The target is a bacterial carboxymuconolactone decarboxylase-like domain-containing protein.

Target sequence: MSENYDFKNLEPDGMTFMLTHRKEVMVSYMKMVGSLGEHLDEKTKQLIMLALQMTSPSPQAIKVIVPKALRAGATRDEILDAMILTVPSVGISTVLRILPDVLTALAEFAGDGG

Starting nanobody, numbered sequentially along the chain: EVQLVESGGGLVQAGGFLRLSCELRGSISSTDLIAWFRQAPGKEREFVAGMVGFTLYAEFVKGRFTISRDNAKSTVYLQMSSLKPEDTAIYFCARLPFPIGYNSPADYDYWGRGTQVTVSS

In silico complex, binder last:
């Protein structure tokens, strides 16, 4: 029997919807993500994920990914190189467009005292 | 701003019980994953259990621990039973605001200071 929704009263937040009404999907997805990269250290995984983000970059995603890579032990130069390495595939214009967001995220993490 | 405050650690004999508490302070959403990690001397932090509308457990838990949440008290608990000397570690509470993954410490943006659990044989 499928779950019935009152669409007029649903919370319009995607994460809330998925965690509430598609729990099995979210559990399966999170377990799948948690099993990835068995033979890679966390730094390497985060640098790869940053590079993949360059195929469809967004400022919001950069704000999550850059701090994650830093916490995993990546240096600022490693993060910049992972992004710049993608130029032959995604084009220099793509890299130049998102670079300010990356630089801002790097500066905010390094300057965070609070 | 987010703060996580652990309590409930201590010394217990093998086979014993402990209940750890993590008080959640600040702006914490119902979609945030709240998790327990542990770190034994000389080892890296490892995921123990997490909760975000459903529960996740590391394989080594094998039904011995239960995570739960009391929203009225803004507190997440880790009920530990059948404790083993291998469970000796500092236990940390942590928050992940957009839970796509769950078992990497790098995913989590806020951490408590930890509470020591020591299980004697």
């Amino acid at each position: 029997m499928s779950e019935n929704y009152d669409f007029k009263n649903l919370e319009p937040d995607g994460m809330t919807f998925m965690l509430t009404h598609r729990k099995e999907v979210m559990v399966s997805y999170m377990k799948m993500v948690g099993s990835l990269g068995e033979h890679l250290d966390e730094k390497t995984k985060q640098l790869i994920m940053l590079a993949l983000q360059m195929t469809s970059p967004s400022p919001q995603a950069i704000k999550v990914i850059v701090p994650k890579a830093l916490r995993a032990g990546a240096t600022r130069d490693e993060i910049l190189d992972a992004m710049i390495l993608t130029v032959p595939s995604v084009g220099i214009s793509t890299v130049l467009r998102i670079l300010p967001d990356v630089l801002t995220a790097l500066a905010e993490f390094a300057g965070d005292g609070g | 701003e987010v703060q996580l405050v652990e309590s409930g650690g201590g010394l217990v004999q093998a086979g014993g019980f402990l209940r750890l508490s993590c008080e959640l302070r600040g702006s914490i959403s119902s979609t945030d994953l709240i998790a327990w990690f542990r770190q034994a001397p000389g080892k890296e932090r490892e995921f123990v259990a997490g909760m975000v509308g459903f529960t996740l457990y590391a394989e080594f838990v094998k039904g011995r621990f239960t995570i739960s949440r009391d929203n009225a008290k803004s507190t997440v608990y880790l009920q530990m039973s059948s404790l083993k000397p291998e469970d000796t570690a500092i236990y940390f509470c942590a928050r992940l605001p957009f839970p796509i993954g769950y078992n990497s410490p790098a995913d989590y943006d806020y951490w408590g200071r930890g509470t020591q659990v020591t299980v004697s044989s």

All structures and outcomes here come from computational predictions of the interface, not from measurements.

## Mutant 1: N103H

With N103H in CDR3, predicted affinity is lower than for the starting design. The nanobody's Asn103 rests against the target's Gly34 and hydrogen bonds to its backbone. Histidine's ring may fit less easily so near the main chain, but the model cannot place this mutant reliably.

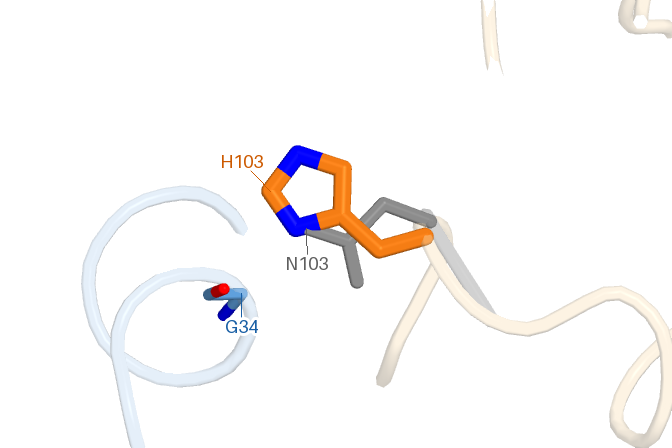
N103H near Gly34, with the old side chain in gray, the new one in orange and target residues in blue. These views use one predicted model apiece and draw its polar contacts as dashes; the text counts only contacts that most of the models share.

## Mutant 2: A106V

The CDR3 edit A106V ranks higher and becomes the running best. Valine keeps alanine's contacts with the target's Glu42, Arg71 and Ala72, including a backbone hydrogen bond to Arg71, and probably fills the space better. The nanobody's Asp107 also stops crowding the like-charged Glu42, though its Tyr108 loses a backbone hydrogen bond to Arg71.

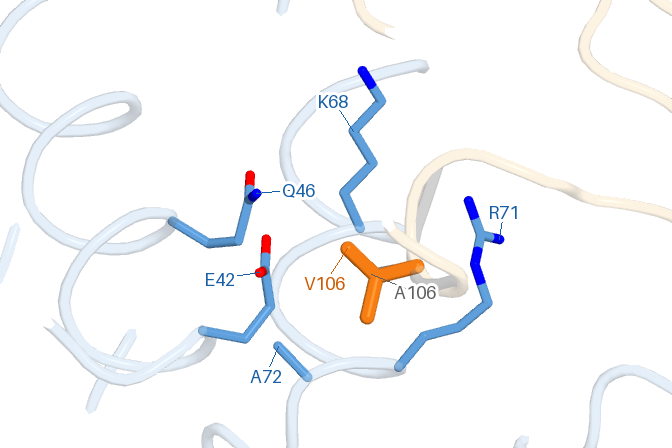
A106V with target residues Glu42, Gln46, Lys68, Arg71 and Ala72.

## Mutant 3: F54L

Computed binding goes down with F54L, in CDR2. Phe54 lies across the target's Leu19, Lys23, Met26, Val27 and Met30, while leucine reaches only Glu24 and Val27. The nanobody's Val52 picks up Met30, but that apparently cannot replace a broad ring on this mostly hydrophobic patch.

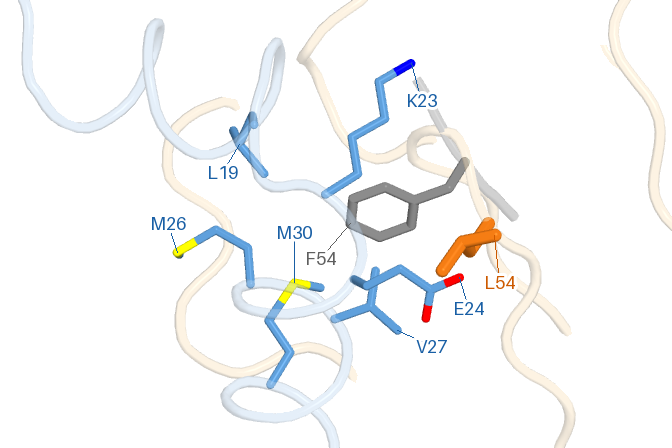
F54L with target residues Leu19, Lys23, Glu24, Met26, Val27 and Met30.

## Mutant 4: D109V

The CDR3 mutant D109V is expected to be a weaker binder than the running best. Asp109 only grazes the target's Arg71, whereas valine makes a backbone hydrogen bond to it and meets Val64 and Pro67. However, the whole nanobody shifts. It gains contacts with the target's Val27 and Gln60, but Leu56 leaves Lys31, Ile100 leaves Tyr29, and Asn103 loses its bond to Gly34. Those losses seem to outweigh the gains.

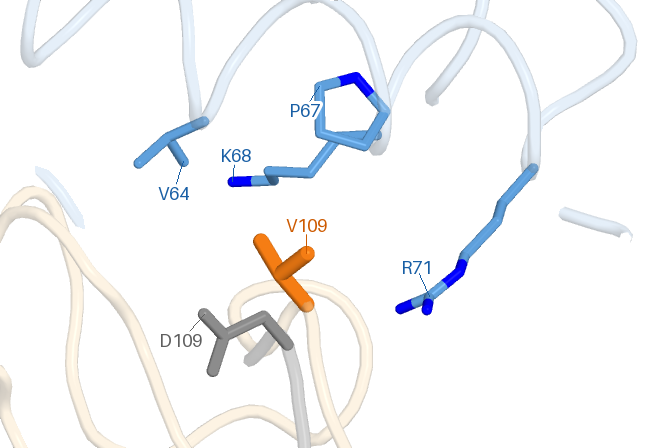
D109V with target residues Val64, Pro67, Lys68 and Arg71.

## Mutant 5: G101S

G101S, in CDR3, is predicted to be harmless, ranking about level with the running best. Glycine brushes the target's Met30 and Val33, and serine settles against Val33. There seems to be room for a small side chain, with little reward for it, so Gly101 stays.

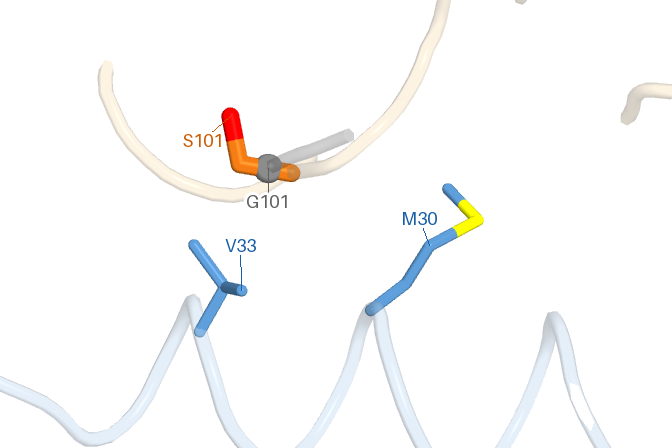
G101S with target residues Met30 and Val33.

## Mutant 6: S104E

S104E lowers predicted affinity. Ser104, in CDR3, hydrogen bonds to the target's Glu42. Glutamate gives up that bond and puts one negative charge beside another, a likely source of repulsion.

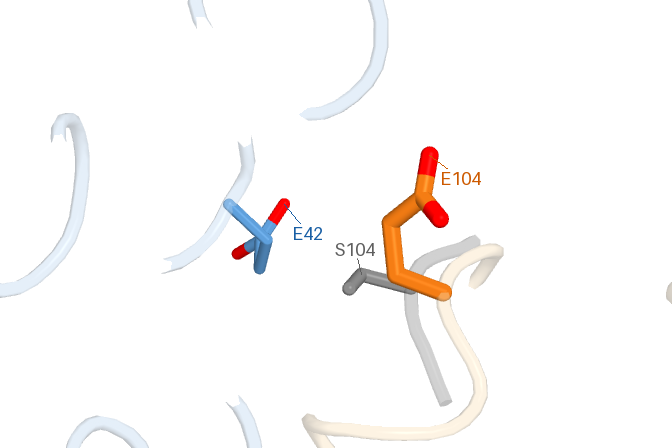
S104E beside the target's Glu42.

## Mutant 7: Y102L

With the CDR3 edit Y102L, computed binding goes down sharply. Leucine touches the target's Met30 just as tyrosine does, and the nanobody even adds contacts, including a backbone hydrogen bond from Ile100 to the target's Lys68. These changes don't explain the drop, though a flat aromatic ring may suit the methionine better than a branched chain does.

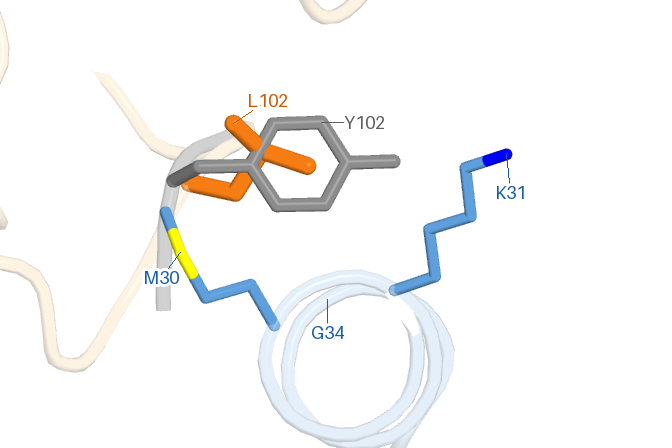
Y102L with target residues Met30, Lys31 and Gly34.

## Mutant 8: F54V

F54V ranks lower than the running best. Of phenylalanine's partners on the target, valine keeps Lys23 and Val27 but loses Leu19, Met26 and Met30. As with leucine, being hydrophobic does not appear sufficient: the side chain probably has to span the patch.

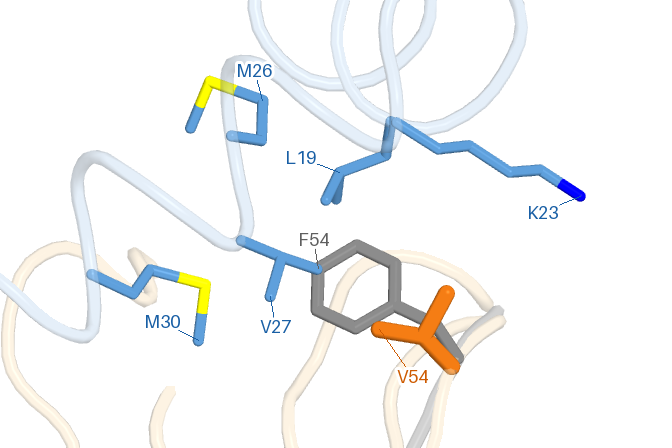
F54V with target residues Leu19, Lys23, Met26, Val27 and Met30.

## Mutant 9: Y108N

Y108N is expected to make a much weaker binder. In the running best, this CDR3 tyrosine has only a glancing contact with the target's Arg71, too little to account for the loss. Its ring may help support the loop, but the mutant has no dependable docked structure in which to check.

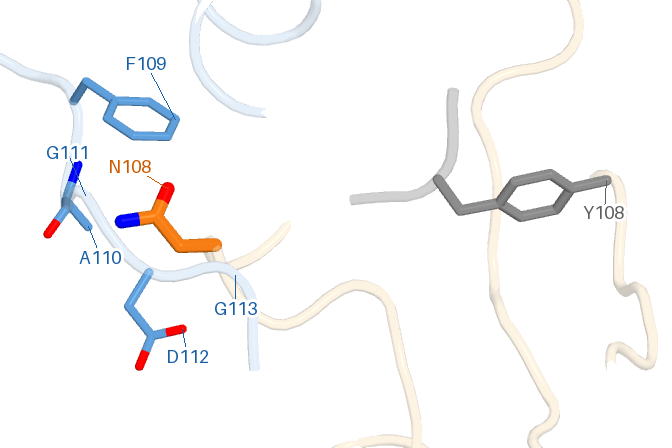
Y108N laid onto the earlier design's pose, with target residues Phe109 through Gly113.

## Mutant 10: T31S

Predicted affinity is about unchanged by T31S, in CDR1. Threonine sits against the target's Met15, Thr16 and Leu19, while serine, a methyl group smaller, only skims the last two. The nanobody's Pro99 gains contact with Leu19, perhaps compensating. The edit is not carried forward.

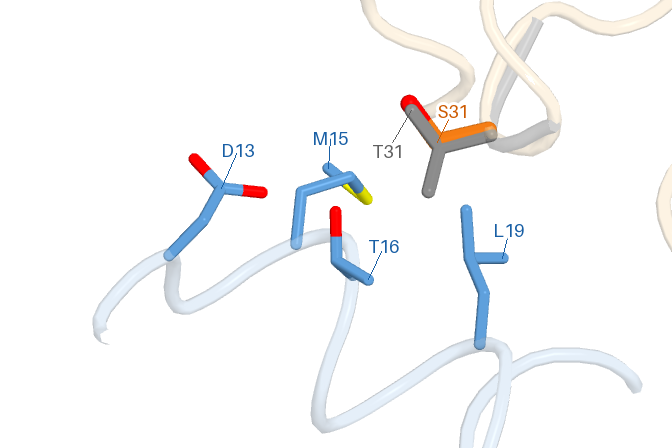
T31S with target residues Asp13, Met15, Thr16 and Leu19.

## Mutant 11: S104P

S104P is predicted to be very harmful. Proline has no hydroxyl to offer the target's Glu42, and its ring restricts the backbone, which could distort CDR3. The model finds no convincing placement for this mutant, so both explanations are tentative.

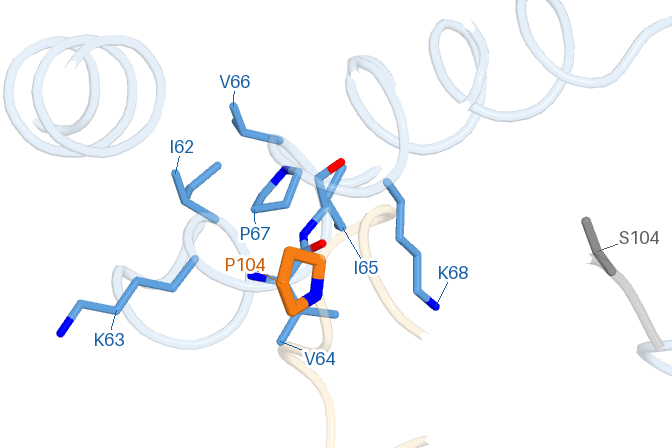
S104P laid onto the earlier design's pose, with target residues Ile62 through Lys68.

## Mutant 12: Y102Q

Y102Q ranks far lower than the running best. Glutamine stays against the target's Met30 and adds a hydrogen bond to its backbone, and the nanobody's Leu56 reaches Met30 too. The contacts again fail to explain the outcome. Since nonpolar leucine and polar glutamine both fare badly, the missing ring is a plausible common cause.

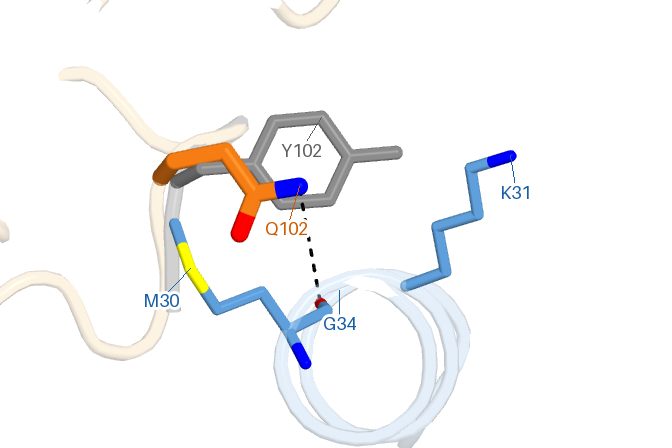
Y102Q with target residues Met30, Lys31 and Gly34.

## Mutant 13: P99W

Computed binding goes down when CDR3 takes the edit P99W. Proline touches the target's Met15 and Met30, and tryptophan adds Leu19 and Met26. The added bulk seems to displace other nanobody residues, though: Phe98 moves from Met15 to Ala61 and Val64, Leu56 trades Lys31 for Met30, and Ile100 loses Tyr29.

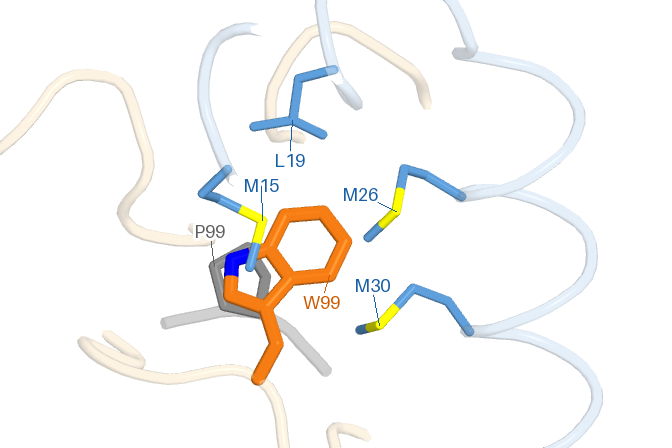
P99W with target residues Met15, Leu19, Met26 and Met30.

## Mutant 14: P99N

The P99N mutant is expected to be a weaker binder. Asparagine loses the target's Met15 and makes only faint contact with Met30, Val64 and Lys68, although the nanobody's Ile100 now meets Met30. Together with the tryptophan result, this suggests that proline's compact, nonpolar ring both fits the methionines and helps shape the loop.

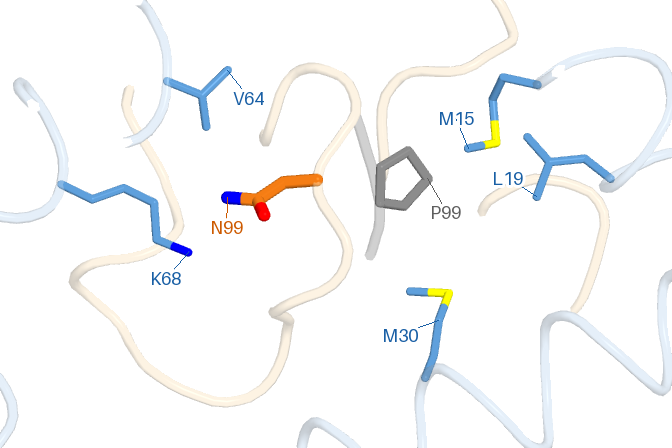
P99N with target residues Met15, Leu19, Met30, Val64 and Lys68.

## Mutant 15: Y102D

Predicted affinity is much lower with Y102D. Aspartate puts a short, charged side chain where tyrosine lies against the target's hydrophobic Met30. The mutant's position on the target is uncertain, but the outcome fits the apparent need for a ring here.

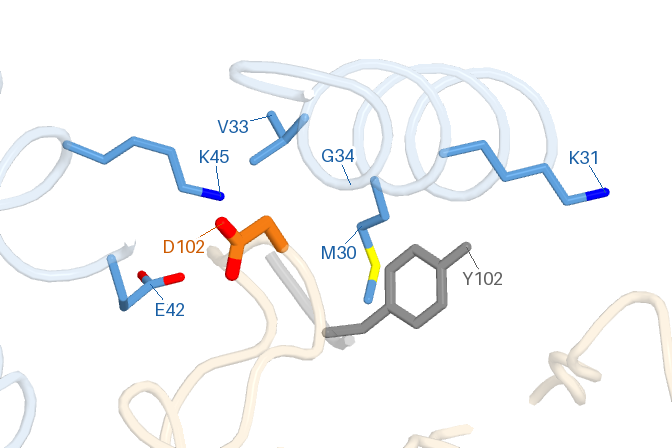
Y102D laid onto the earlier design's pose, with target residues Met30, Lys31, Val33, Gly34, Glu42 and Lys45.

## Mutant 16: F98V

F98V, in CDR3, leaves computed binding roughly level. Phenylalanine contacts the target's Met15, while valine just brushes Val64. This ring appears dispensable, unlike those at nanobody positions 54 and 102, but removing it gains nothing and Phe98 stays.

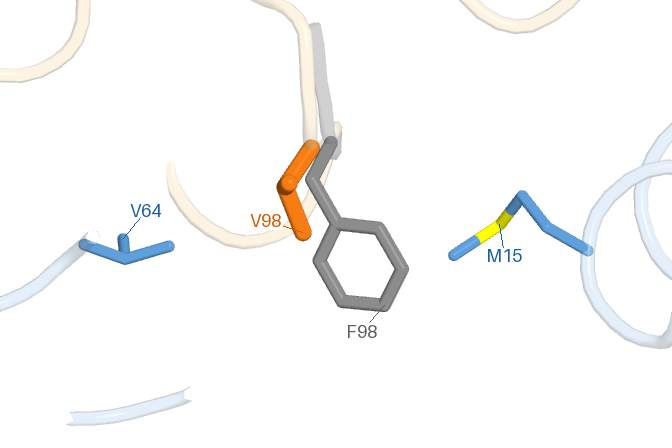
F98V with target residues Met15 and Val64.

## Mutant 17: L96T

L96T, at the base of CDR3, ranks far higher and becomes the running best. Neither leucine nor threonine makes lasting contact with the target, so the effect is presumably indirect. Further along the loop, Phe98 moves from the target's Met15 to Val64, Pro99 gains Leu19 and Ile100 gains Met15. The smaller, more polar residue may let CDR3 settle better against this hydrophobic surface.

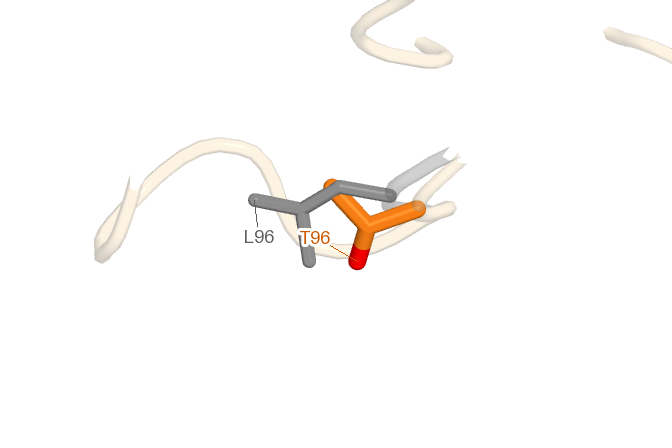
L96T, with no target residue close enough to be drawn.

## Mutant 18: T31I

T31I is predicted to be harmless, with no clear gain over the running best. Thr31 now touches the target's Thr16 and Leu19, and isoleucine extends the contact to Met15. As with serine earlier, the position seems indifferent to modest changes in size, and threonine stays.

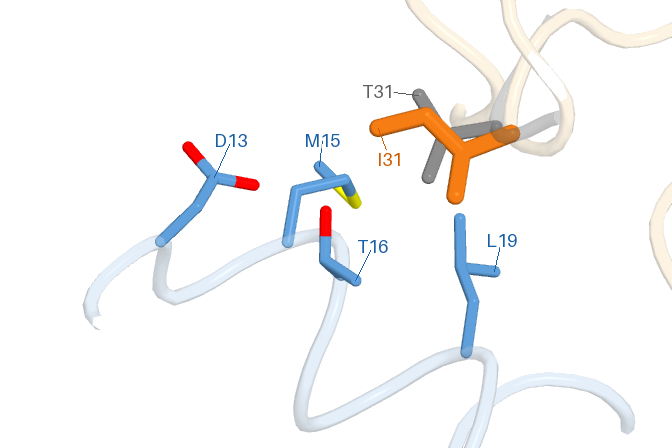
T31I with target residues Asp13, Met15, Thr16 and Leu19.

## The final design

The best design overall carries A106V and L96T. It ranks far higher than the starting nanobody, and its predicted interface is moderately confident.

Final sequence: EVQLVESGGGLVQAGGFLRLSCELRGSISSTDLIAWFRQAPGKEREFVAGMVGFTLYAEFVKGRFTISRDNAKSTVYLQMSSLKPEDTAIYFCARTPFPIGYNSPVDYDYWGRGTQVTVSS

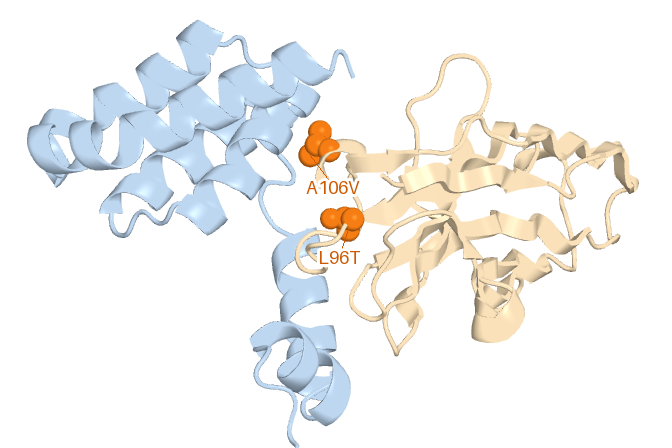
The whole final complex, with the target in pale blue, the binder in pale orange and the side chains that differ from the start as orange spheres.

## What this target wants

The predictions favor broad hydrophobic coverage of the target's helical surface from Met15 to Val33. On the nanobody, that means aromatic rings at Phe54, spanning Leu19 to Met30, and at Tyr102, against Met30. Compact Pro99 covers Met15 and Leu19, while Ile100 reaches Met15, Tyr29 and Val33.

Polar contacts complete the modelled interface. Asn103 bonds to the target's Gly34 backbone, Ser104 offers a small hydrogen bond donor to Glu42, and Asp107 forms a salt bridge with Lys68. The backbone of Gly53 bonds to the target's Lys23, and those of Val106 and Tyr108 bond to Arg71, Tyr108 having regained that link.

The predictions also favor valine over alanine at nanobody position 106, and threonine over leucine at 96, even without direct contact there. Positions 31, 98 and 101 tolerate the substitutions tried. They disfavor giving up the rings at 54, 102 or 108, placing an acid or proline at 104, and replacing Pro99 or Asn103. Extra contacts are no guarantee of higher predicted affinity, especially when, as with D109V and P99W, they come at the cost of existing ones.